A nanobody against a bacterial DUF433 domain-containing protein

A leucine sits on a helix near the end of our target, a bacterial DUF433 domain-containing protein, offering its greasy side chain from among polar neighbors. Facing it is a nanobody of 121 residues. Every structure and outcome here is a model prediction, and experiments might tell a different story.

Target sequence: MFDRITFDPKIMGGRACIRGMRITVSLVVSLVANGMSVQEILAAYPYLEAEDIKASLQYQLSTSML

Starting nanobody: QVQLVESGGGLVQAGDSLRLSCAASGLSSNFNIMGWFRQAPGREREFVASITRSGGIIYGTDSVKGRFAISRDNAKNTMYLQMNSLKPEDTAVYYCAAVGQNPSGSLENYWGQGTQVTVSS

In silico complex, binder last:
């Protein structure tokens, strides 16, 4: 299961977010997809942790299988 | 279109090594994010490892990190998973995966068909 991924209708319309923050999984994955390193992401978003980036990638890829 | 093709799976004994390959082809197949997932029968799909074009690596568990090594050859548009010290618990279908972003900004996931790895005791 994805412990760091939250779904709250009051936050971003219920989109998948990181640990109840107004930071979506799709934002994090898009940063990686466009070439940002883990270090660059953590510098730009200081409330994120390396495990949040891992969880975001796992979630994104898992939601489209089957 | 985009295709991801895995190879290198097979039946081996505990302690053996295998190297999986995933070749990406097609228009817009130069993905920055590529990775491996695995799924054993009756279990949820498990993240194994991912790698970016610049070589940034994430492993799913410490057990995998100590035994598996992900790599990629950007010139061949191919990703690899070197699996050492294989255990029966590693038995699964291994899937190559990639994430792309289309011109509209939407993320798209791509999956290979999977390659079976079976580790007997």
């Amino acid at each position: 299961m994805f412990d760091r991924i939250t779904f709250d209708p009051k936050i971003m319309g219920g989109r998948a977010c990181i640990r109840g923050m107004r930071i979506t999984v799709s934002l994090v994955v898009s940063l990686v997809a466009n070439g940002m390193s883990v270090q660059e992401i953590l510098a730009a978003y200081p409330y994120l942790e390396a495990e949040d980036i891992k969880a975001s990638l796992q979630y994104q890829l898992s939601t489209s299988m089957l | 279109q985009v295709q991801l093709v895995e190879s290198g799976g097979g039946l081996v004994q505990a302690g053996d090594s295998l190297r999986l390959s995933c070749a990406a082809s097609g228009l817009s197949s130069n993905f920055n994010i590529m990775g491996w997932f695995r799924q054993a029968p009756g279990r949820e799909r498990e993240f194994v490892a991912s790698i970016t074009r610049s070589g940034g690596i994430i492993y799913g568990t410490d057990s995998v990190k100590g035994r598996f090594a992900i790599s990629r050859d950007n010139a061949k548009n191919t990703m690899y998973l070197q699996m050492n010290s294989l255990k029966p618990e590693d038995t699964a279908v291994y899937y190559c995966a990639a994430v792309g972003q289309n011109p509209s900004g939407s993320l798209e996931n791509y999956w290979g068909q999977g390659t079976q790895v079976t580790v007997s005791s």

Numbering is sequential along each chain, with no antibody scheme. Our leucine is the target's Leu61, touched at the outset by the binder's Phe37 and Val99. The site continues along that helix, from Lys54 to Ser64, and across a second helical stretch, from Ser26 to Asn34. Each mutant is made from the baseline, the best design so far, and compared with it.

1. Adding p.Gln101Leu to the binder should make binding no different. In CDR3, Gln101 hydrogen-bonds to the target's Ser30 and Asn34, whereas leucine gives up those bonds and rests against Ala33. Perhaps the nonpolar contact compensates, or perhaps the bonds are worth little when water can supply them too. We keep the starting design.

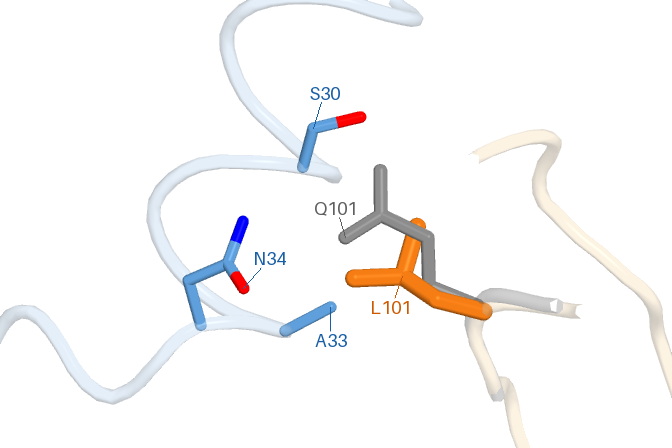
The p.Gln101Leu edit beside target Ser30, Ala33 and Asn34, with the old side chain gray, the new one orange and target residues blue. Only one of the repeated predictions is pictured each time, with dashes for its possible hydrogen bonds; some don't hold up in repeat predictions, and the text doesn't count them.

2. Predicted binding with p.Ile33Trp and p.Leu107Met worsens. Ile33, in CDR1, lies against the target's Val32, Ala33 and Leu57, while Leu107, in CDR3, covers its Ser26, Val29, Ser30 and Gln60. The mutant has no reliable placement, so we cannot read its contacts. Tryptophan may be too bulky, but methionine could share the blame, and neither is kept.

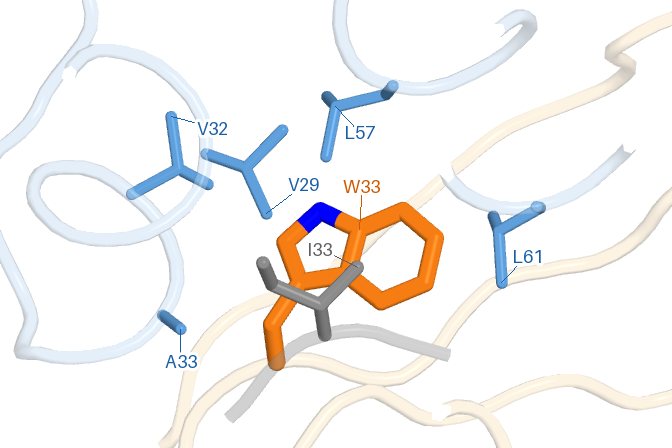
The p.Ile33Trp edit with target Val29, Val32, Ala33, Leu57 and Leu61.

3. For p.Gly35Phe with p.Ile57Thr, the prediction is improved binding. The binder's Gly35, in CDR1, makes no lasting contact, but phenylalanine reaches the target's Leu57 and Leu61. Binder position 57, in CDR2, makes no stable contact either way. Elsewhere, the binder loses hydrogen bonds from Asn32 to the target's Val32 backbone and from Gln101 to Ser30, and its Ile33 leaves Leu57. Covering the leucines with a ring plausibly outweighs these losses, though the edits arrive together. Both enter the baseline.

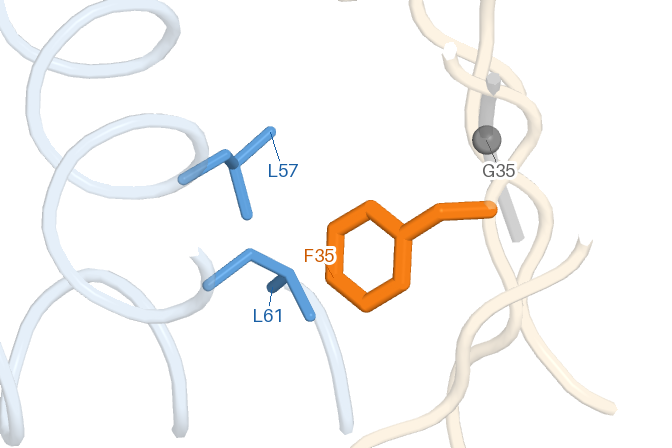
The p.Gly35Phe edit with target Leu57 and Leu61.

4. Adding p.Phe35Trp and p.Ser54Thr should make binding much weaker. Phe35 sits against the target's Leu57 and Leu61, while the binder's Ser54, in CDR2, only grazes the target's Gly35. The mutant cannot be placed with confidence. I suspect the larger ring overfills the space, although threonine is not tested separately. The baseline stands.

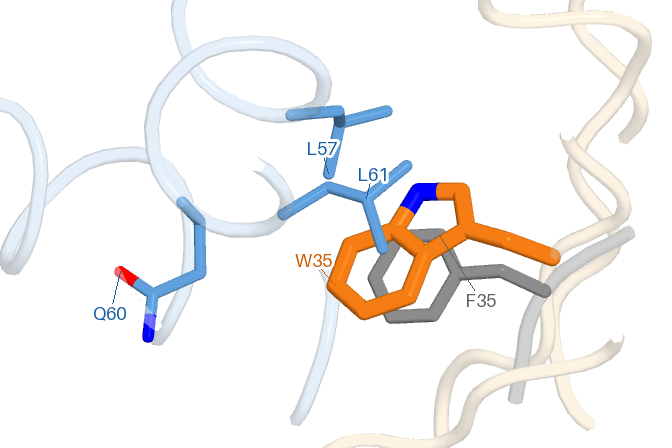
The p.Phe35Trp edit with target Leu57, Gln60 and Leu61.

5. Binding with p.Phe35Gly and p.Thr57Val is predicted to worsen. Returning to glycine removes the ring's contact with the target's Leu57 and Leu61. Neither threonine nor valine at binder position 57 holds on to the target, so the missing ring is the likelier cause. We keep Phe35 and Thr57.

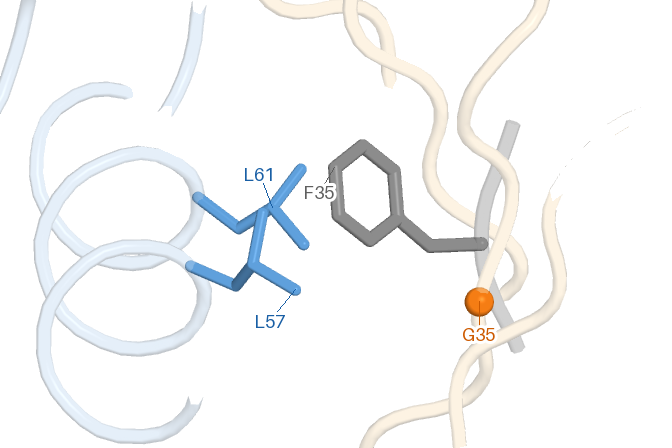
The p.Phe35Gly edit with target Leu57 and Leu61.

6. The call on p.Ser50Lys is greatly weakened predicted binding. Ser50, in CDR2, just brushes the target's Leu57, and with lysine there the model finds no convincing arrangement. A long, charged side chain probably has neither room nor a partner beside this nonpolar patch. Light contact need not mean spare space, and serine stays.

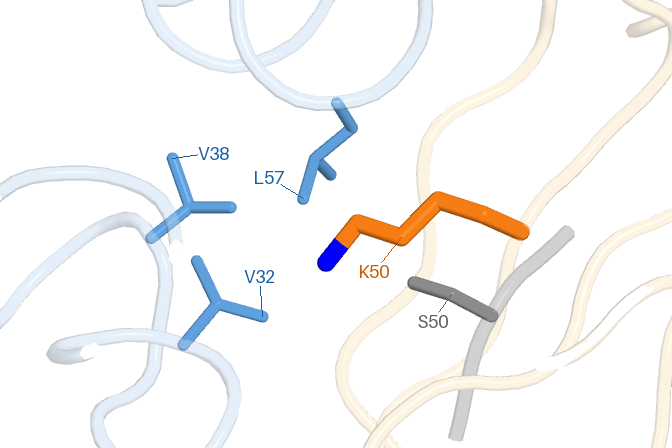
The p.Ser50Lys edit with target Val32, Val38 and Leu57.

7. Adding p.Ile58Asn and p.Val99Phe should make binding far weaker. In the baseline, Ile58 of CDR2 lies against the target's Val32 and Val38, and Val99 of CDR3 against Leu61. The mutant's position is uncertain. One edit puts a polar amide on a greasy surface and the other adds bulk, so either could be responsible. Both are dropped.

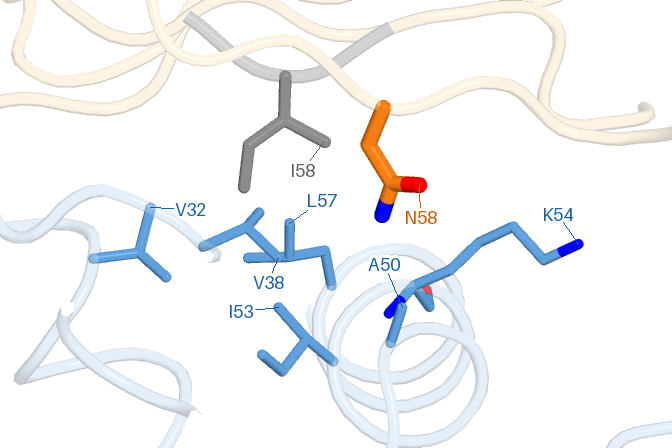
The p.Ile58Asn edit with target Val32, Val38, Ile53, Lys54 and Leu57.

8. Modelled binding with p.Tyr59Arg and p.Asn109Val worsens sharply. Tyr59, in CDR2, skims the target's Lys54. Asn109, in CDR3, hydrogen-bonds to the target's Gln60, including its backbone, and to Thr63 and Ser64, while nestling against Leu61. No dependable complex emerges for the mutant. Valine's side chain cannot make those bonds, and arginine brings positive charge near a lysine, so both are suspects and neither is kept.

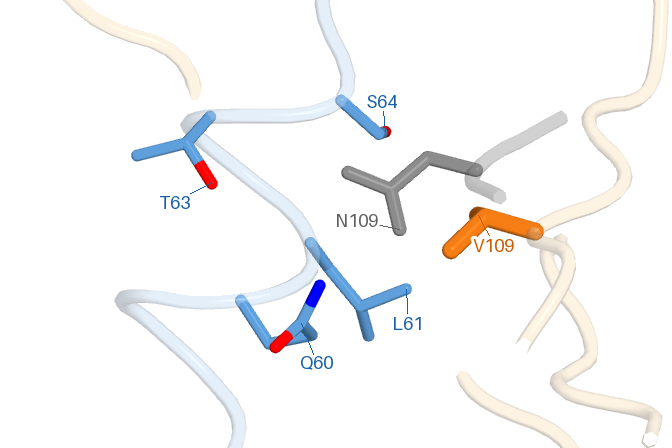
The p.Asn109Val edit with target Gln60, Leu61, Thr63 and Ser64.

9. For p.Asn109Tyr alone, the forecast is much weaker binding. Tyrosine still touches the target's Gln60, Leu61 and Ser64, but all of asparagine's hydrogen bonds vanish. The binder's Ala97 and Val99 also leave Leu61, with Val99 now meeting the target's Ala33, and Leu107 loses Ser26. This spot seems to need a compact amide that pairs with the helix without displacing its neighbors. Asn109 remains.

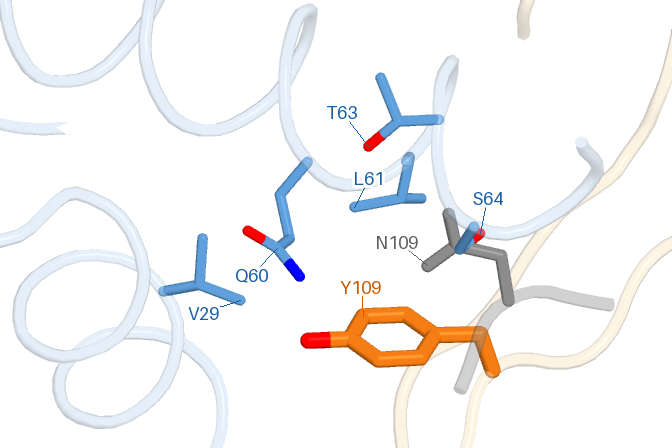
The p.Asn109Tyr edit with target Gln60, Leu61, Thr63 and Ser64.

10. Adding p.Ser54Asn and p.Leu107Gln should make binding weaker. Binder position 54 loses its faint contact with the target's Gly35. Leu107 lies firmly against the target's Ser26, Val29 and Gln60, whereas glutamine only brushes these and Ser30. Losing nonpolar cover over Val29 is the more persuasive explanation, though the pair leaves it unproven. The baseline is unchanged.

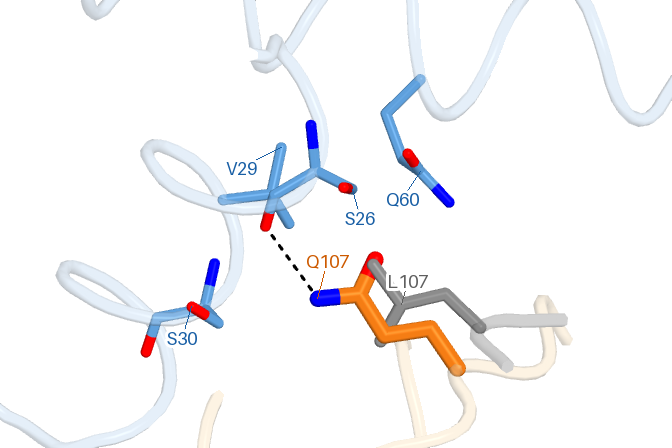
The p.Leu107Gln edit with target Ser26, Val29, Ser30 and Gln60.

11. Binding with p.Thr52Lys and p.Tyr59His is expected to worsen greatly. Thr52, in CDR2, rests on the target's Val32, Ala33 and Gly35, where a helix gives way to a loop, and Tyr59 lightly meets Lys54. The mutant has no trustworthy placement. Lysine's charge may sit poorly at the helix end, but we cannot separate it from histidine, and we take neither.

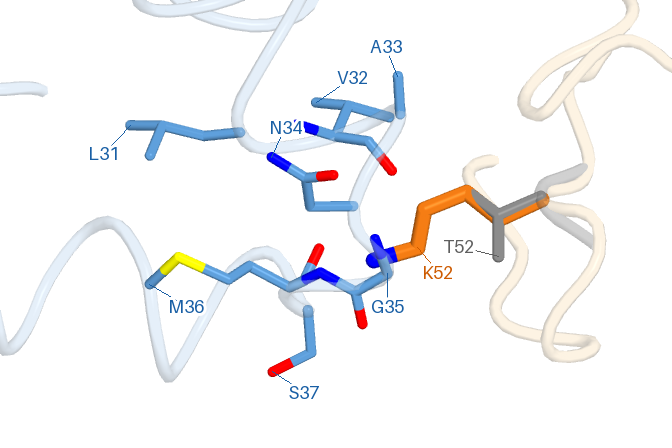
The p.Thr52Lys edit, with the mutant laid onto the earlier design's pose, near target Val32, Ala33, Gly35 and Met36.

12. With p.Phe35Trp and p.Ser50Gly, the predicted verdict is far weaker binding. Both edits replace residues facing the target's Leu57, and Phe35 also covers Leu61. We might expect glycine to make room for tryptophan, yet again no reliable complex appears. Both tryptophan mutants at this position fare badly, which suggests a size limit, although each carries a second edit. Phe35 and Ser50 stay.

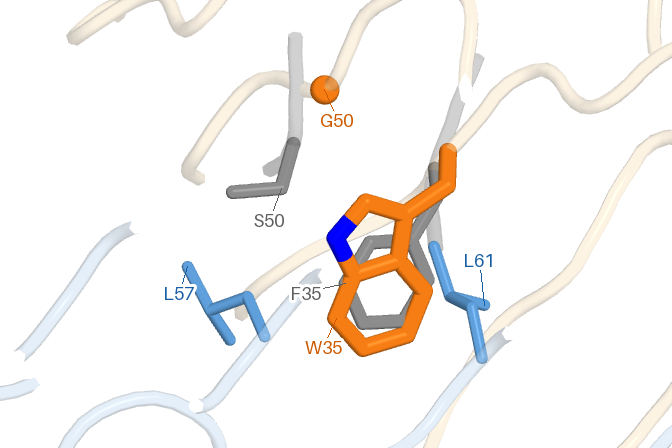
The p.Phe35Trp and p.Ser50Gly edits with target Leu57 and Leu61.

13. Adding p.Val99His should make binding much weaker. Valine lies against the target's Leu61, and histidine leaves the binder without a convincing position. Here a single edit carries the whole loss. Together with the earlier phenylalanine mutant, it suggests that a small aliphatic side chain fits where a ring does not. We retain valine.

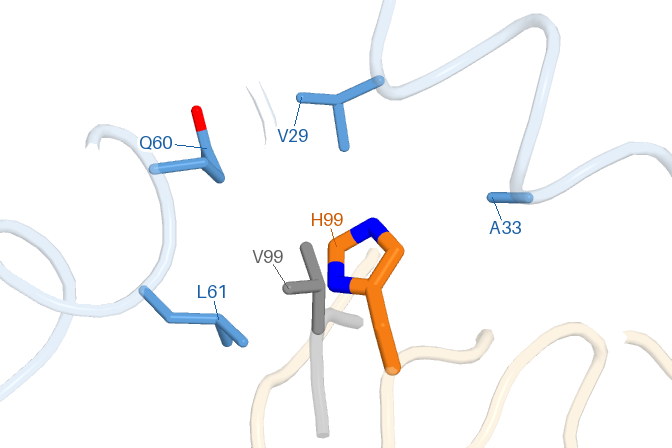
The p.Val99His edit with target Val29, Ala33, Gln60 and Leu61.

14. Predicted binding with p.Asn32Phe worsens steeply. The binder's Asn32, in CDR1, touches the target's Ala33, and the mutant cannot be positioned reliably. That modest contact hardly explains so large a loss. The ring may crowd the helix or reshape CDR1, and asparagine stays.

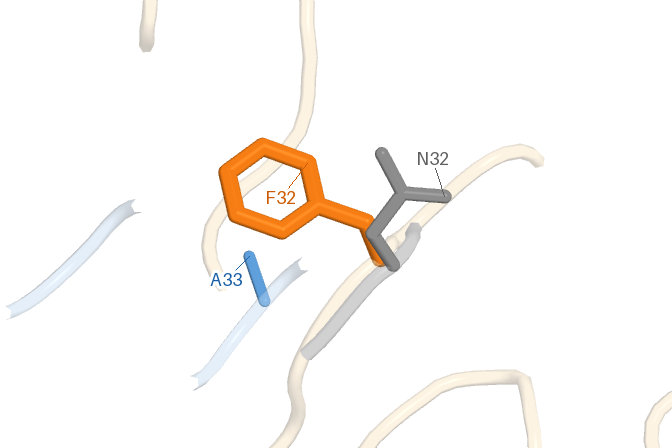
The p.Asn32Phe edit with target Ala33.

15. For p.Phe31Ser, the prediction is greatly improved binding. Phe31, in CDR1, has no consistent contact, whereas serine tucks against the target's Ala33 and hydrogen-bonds to Asn34. The binder's Gln101 regains its bond to Ser30, while its Asn32 loses contact with Ala33. A small hydroxyl side chain apparently suits this polar helix end better than an idle ring. This lone edit earns the credit, and Ser31 joins the baseline.

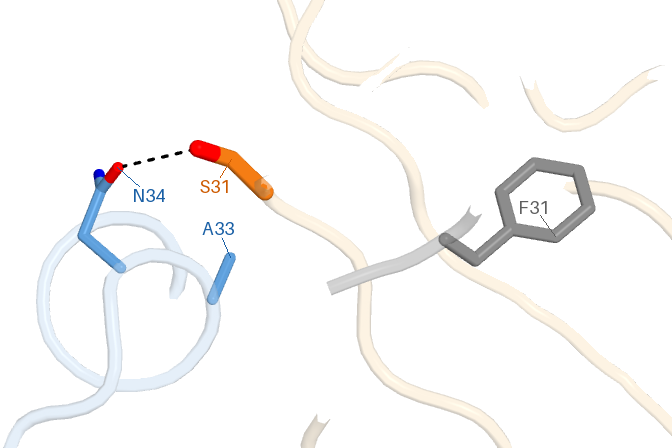
The p.Phe31Ser edit, with the old binder laid onto the new pose, beside target Ala33 and Asn34.

16. Adding p.Ser31Phe and p.Phe35Gly should make binding far weaker. These reversions remove Ser31's contacts with the target's Ala33 and Asn34, and Phe35's with Leu57 and Leu61. The binder's Thr52, Ile58 and Ala97 also leave the target's Val32, Val38 and Leu61, respectively. Its Asn32 recovers contacts with Val32 and Ala33, and its Phe37 reaches Ser62, evidently without compensating. We keep Ser31 and Phe35.

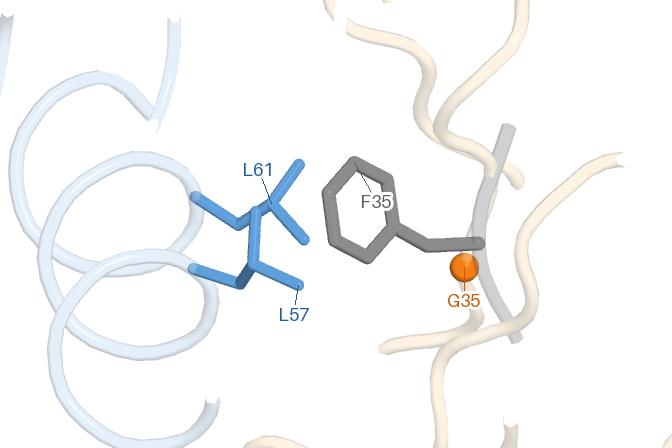
The p.Phe35Gly edit with target Leu57 and Leu61.

17. Computed binding with p.Thr52Arg and p.Leu107Tyr worsens greatly. Arginine trades threonine's contact with the target's Val32 for hydrogen bonds to the backbone of Gly35 and Met36. Tyrosine abandons the target's Ser26, Val29 and Gln60 for Ser30 and Ala33, and bonds to Asn34, while the binder's Gln101 loses its bonds to Ser30 and Asn34. The new bonds may not repay uncovering the valines and displacing Gln101. Neither edit is kept.

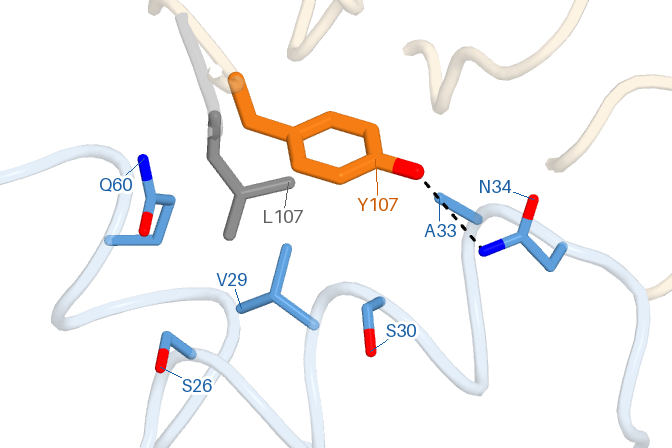
The p.Leu107Tyr edit with target Ser26, Val29, Ser30, Ala33, Asn34 and Gln60.

18. For p.Thr52Gln with p.Gly100Glu, the call is improved predicted binding. Glutamine preserves the contact with the target's Val32 and adds hydrogen bonds to the backbone of Val32 and Met36. Binder position 100, in CDR3, makes no lasting contact before or after. The binder's Asn32 gains a backbone-to-backbone bond with the target's Ala33, while Gln101 loses Ser30. Unlike arginine, the neutral amide reaches the backbone without leaving Val32, making it the likelier contributor, though glutamate could act indirectly. Both go forward.

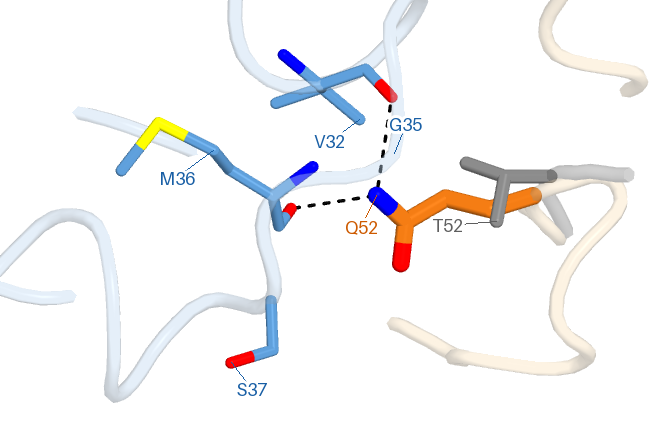
The p.Thr52Gln edit with target Val32, Gly35, Met36 and Ser37.

19. Adding p.Leu107Ile should leave binding about the same. Isoleucine covers the target's Ser26, Val29 and Gln60 just as leucine does, and the binder's Gln101 recovers its bond to Ser30 without evident benefit. Either branched, nonpolar side chain seems to serve. The baseline keeps leucine.

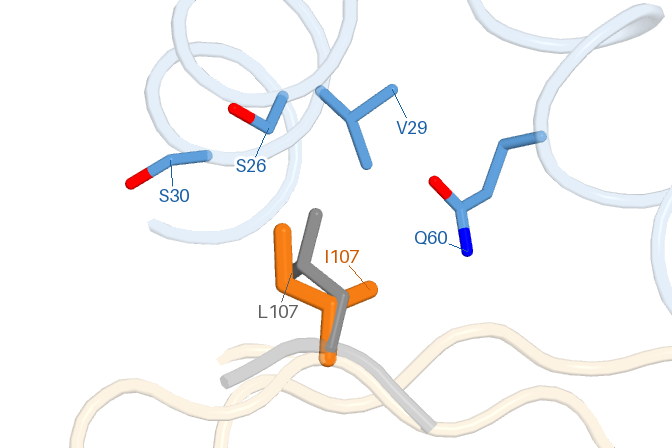
The p.Leu107Ile edit with target Ser26, Val29, Ser30 and Gln60.

The best design overall is therefore mutant 18, carrying p.Phe31Ser, p.Gly35Phe, p.Thr52Gln, p.Ile57Thr and p.Gly100Glu. Its predicted binding is far better than that of the start, and its interface is modelled with confidence.

Final nanobody: QVQLVESGGGLVQAGDSLRLSCAASGLSSNSNIMFWFRQAPGREREFVASIQRSGGTIYGTDSVKGRFAISRDNAKNTMYLQMNSLKPEDTAVYYCAAVEQNPSGSLENYWGQGTQVTVSS

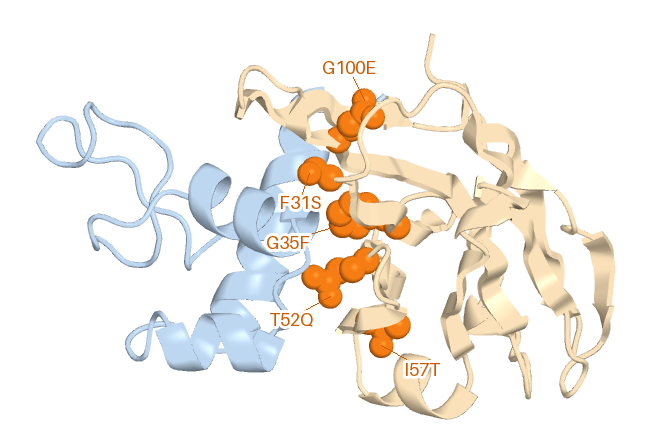
The whole final complex, with the target pale blue, the binder pale orange and side chains that differ from the start as orange spheres.

So what does this target want? The predictions favor well-fitted nonpolar cover over its Leu57 and Leu61. The binder's Phe35 spans them, while Phe37, Ala97, Val99 and Trp111 surround Leu61. Branched aliphatic residues serve the neighboring surface, with the binder's Ile33 on the target's Val32 and Ala33, Ile58 on Val38 and Lys54, and leucine or isoleucine at binder position 107 over Val29.

At the edges, the predictions favor neutral polar side chains of the appropriate reach. The binder's Asn109 pairs with the target's Gln60, Thr63 and Ser64, its Ser31 with Asn34, and its Gln52 with the backbone of Val32 and Met36. Binder position 101 accepts glutamine or leucine, and Thr57 and Glu100 have no demonstrated role of their own.

The predictions argue most clearly against phenylalanine at binder positions 31 and 32, lysine at 50, histidine at 99 and tyrosine at 109. With less certainty, because the edits come in pairs, they also disfavor tryptophan at 33 or 35, positive charge at 52, and polar replacements at 58 or 107. The favored binder keeps the target's leucines and valines covered and meets its polar edges without crowding them.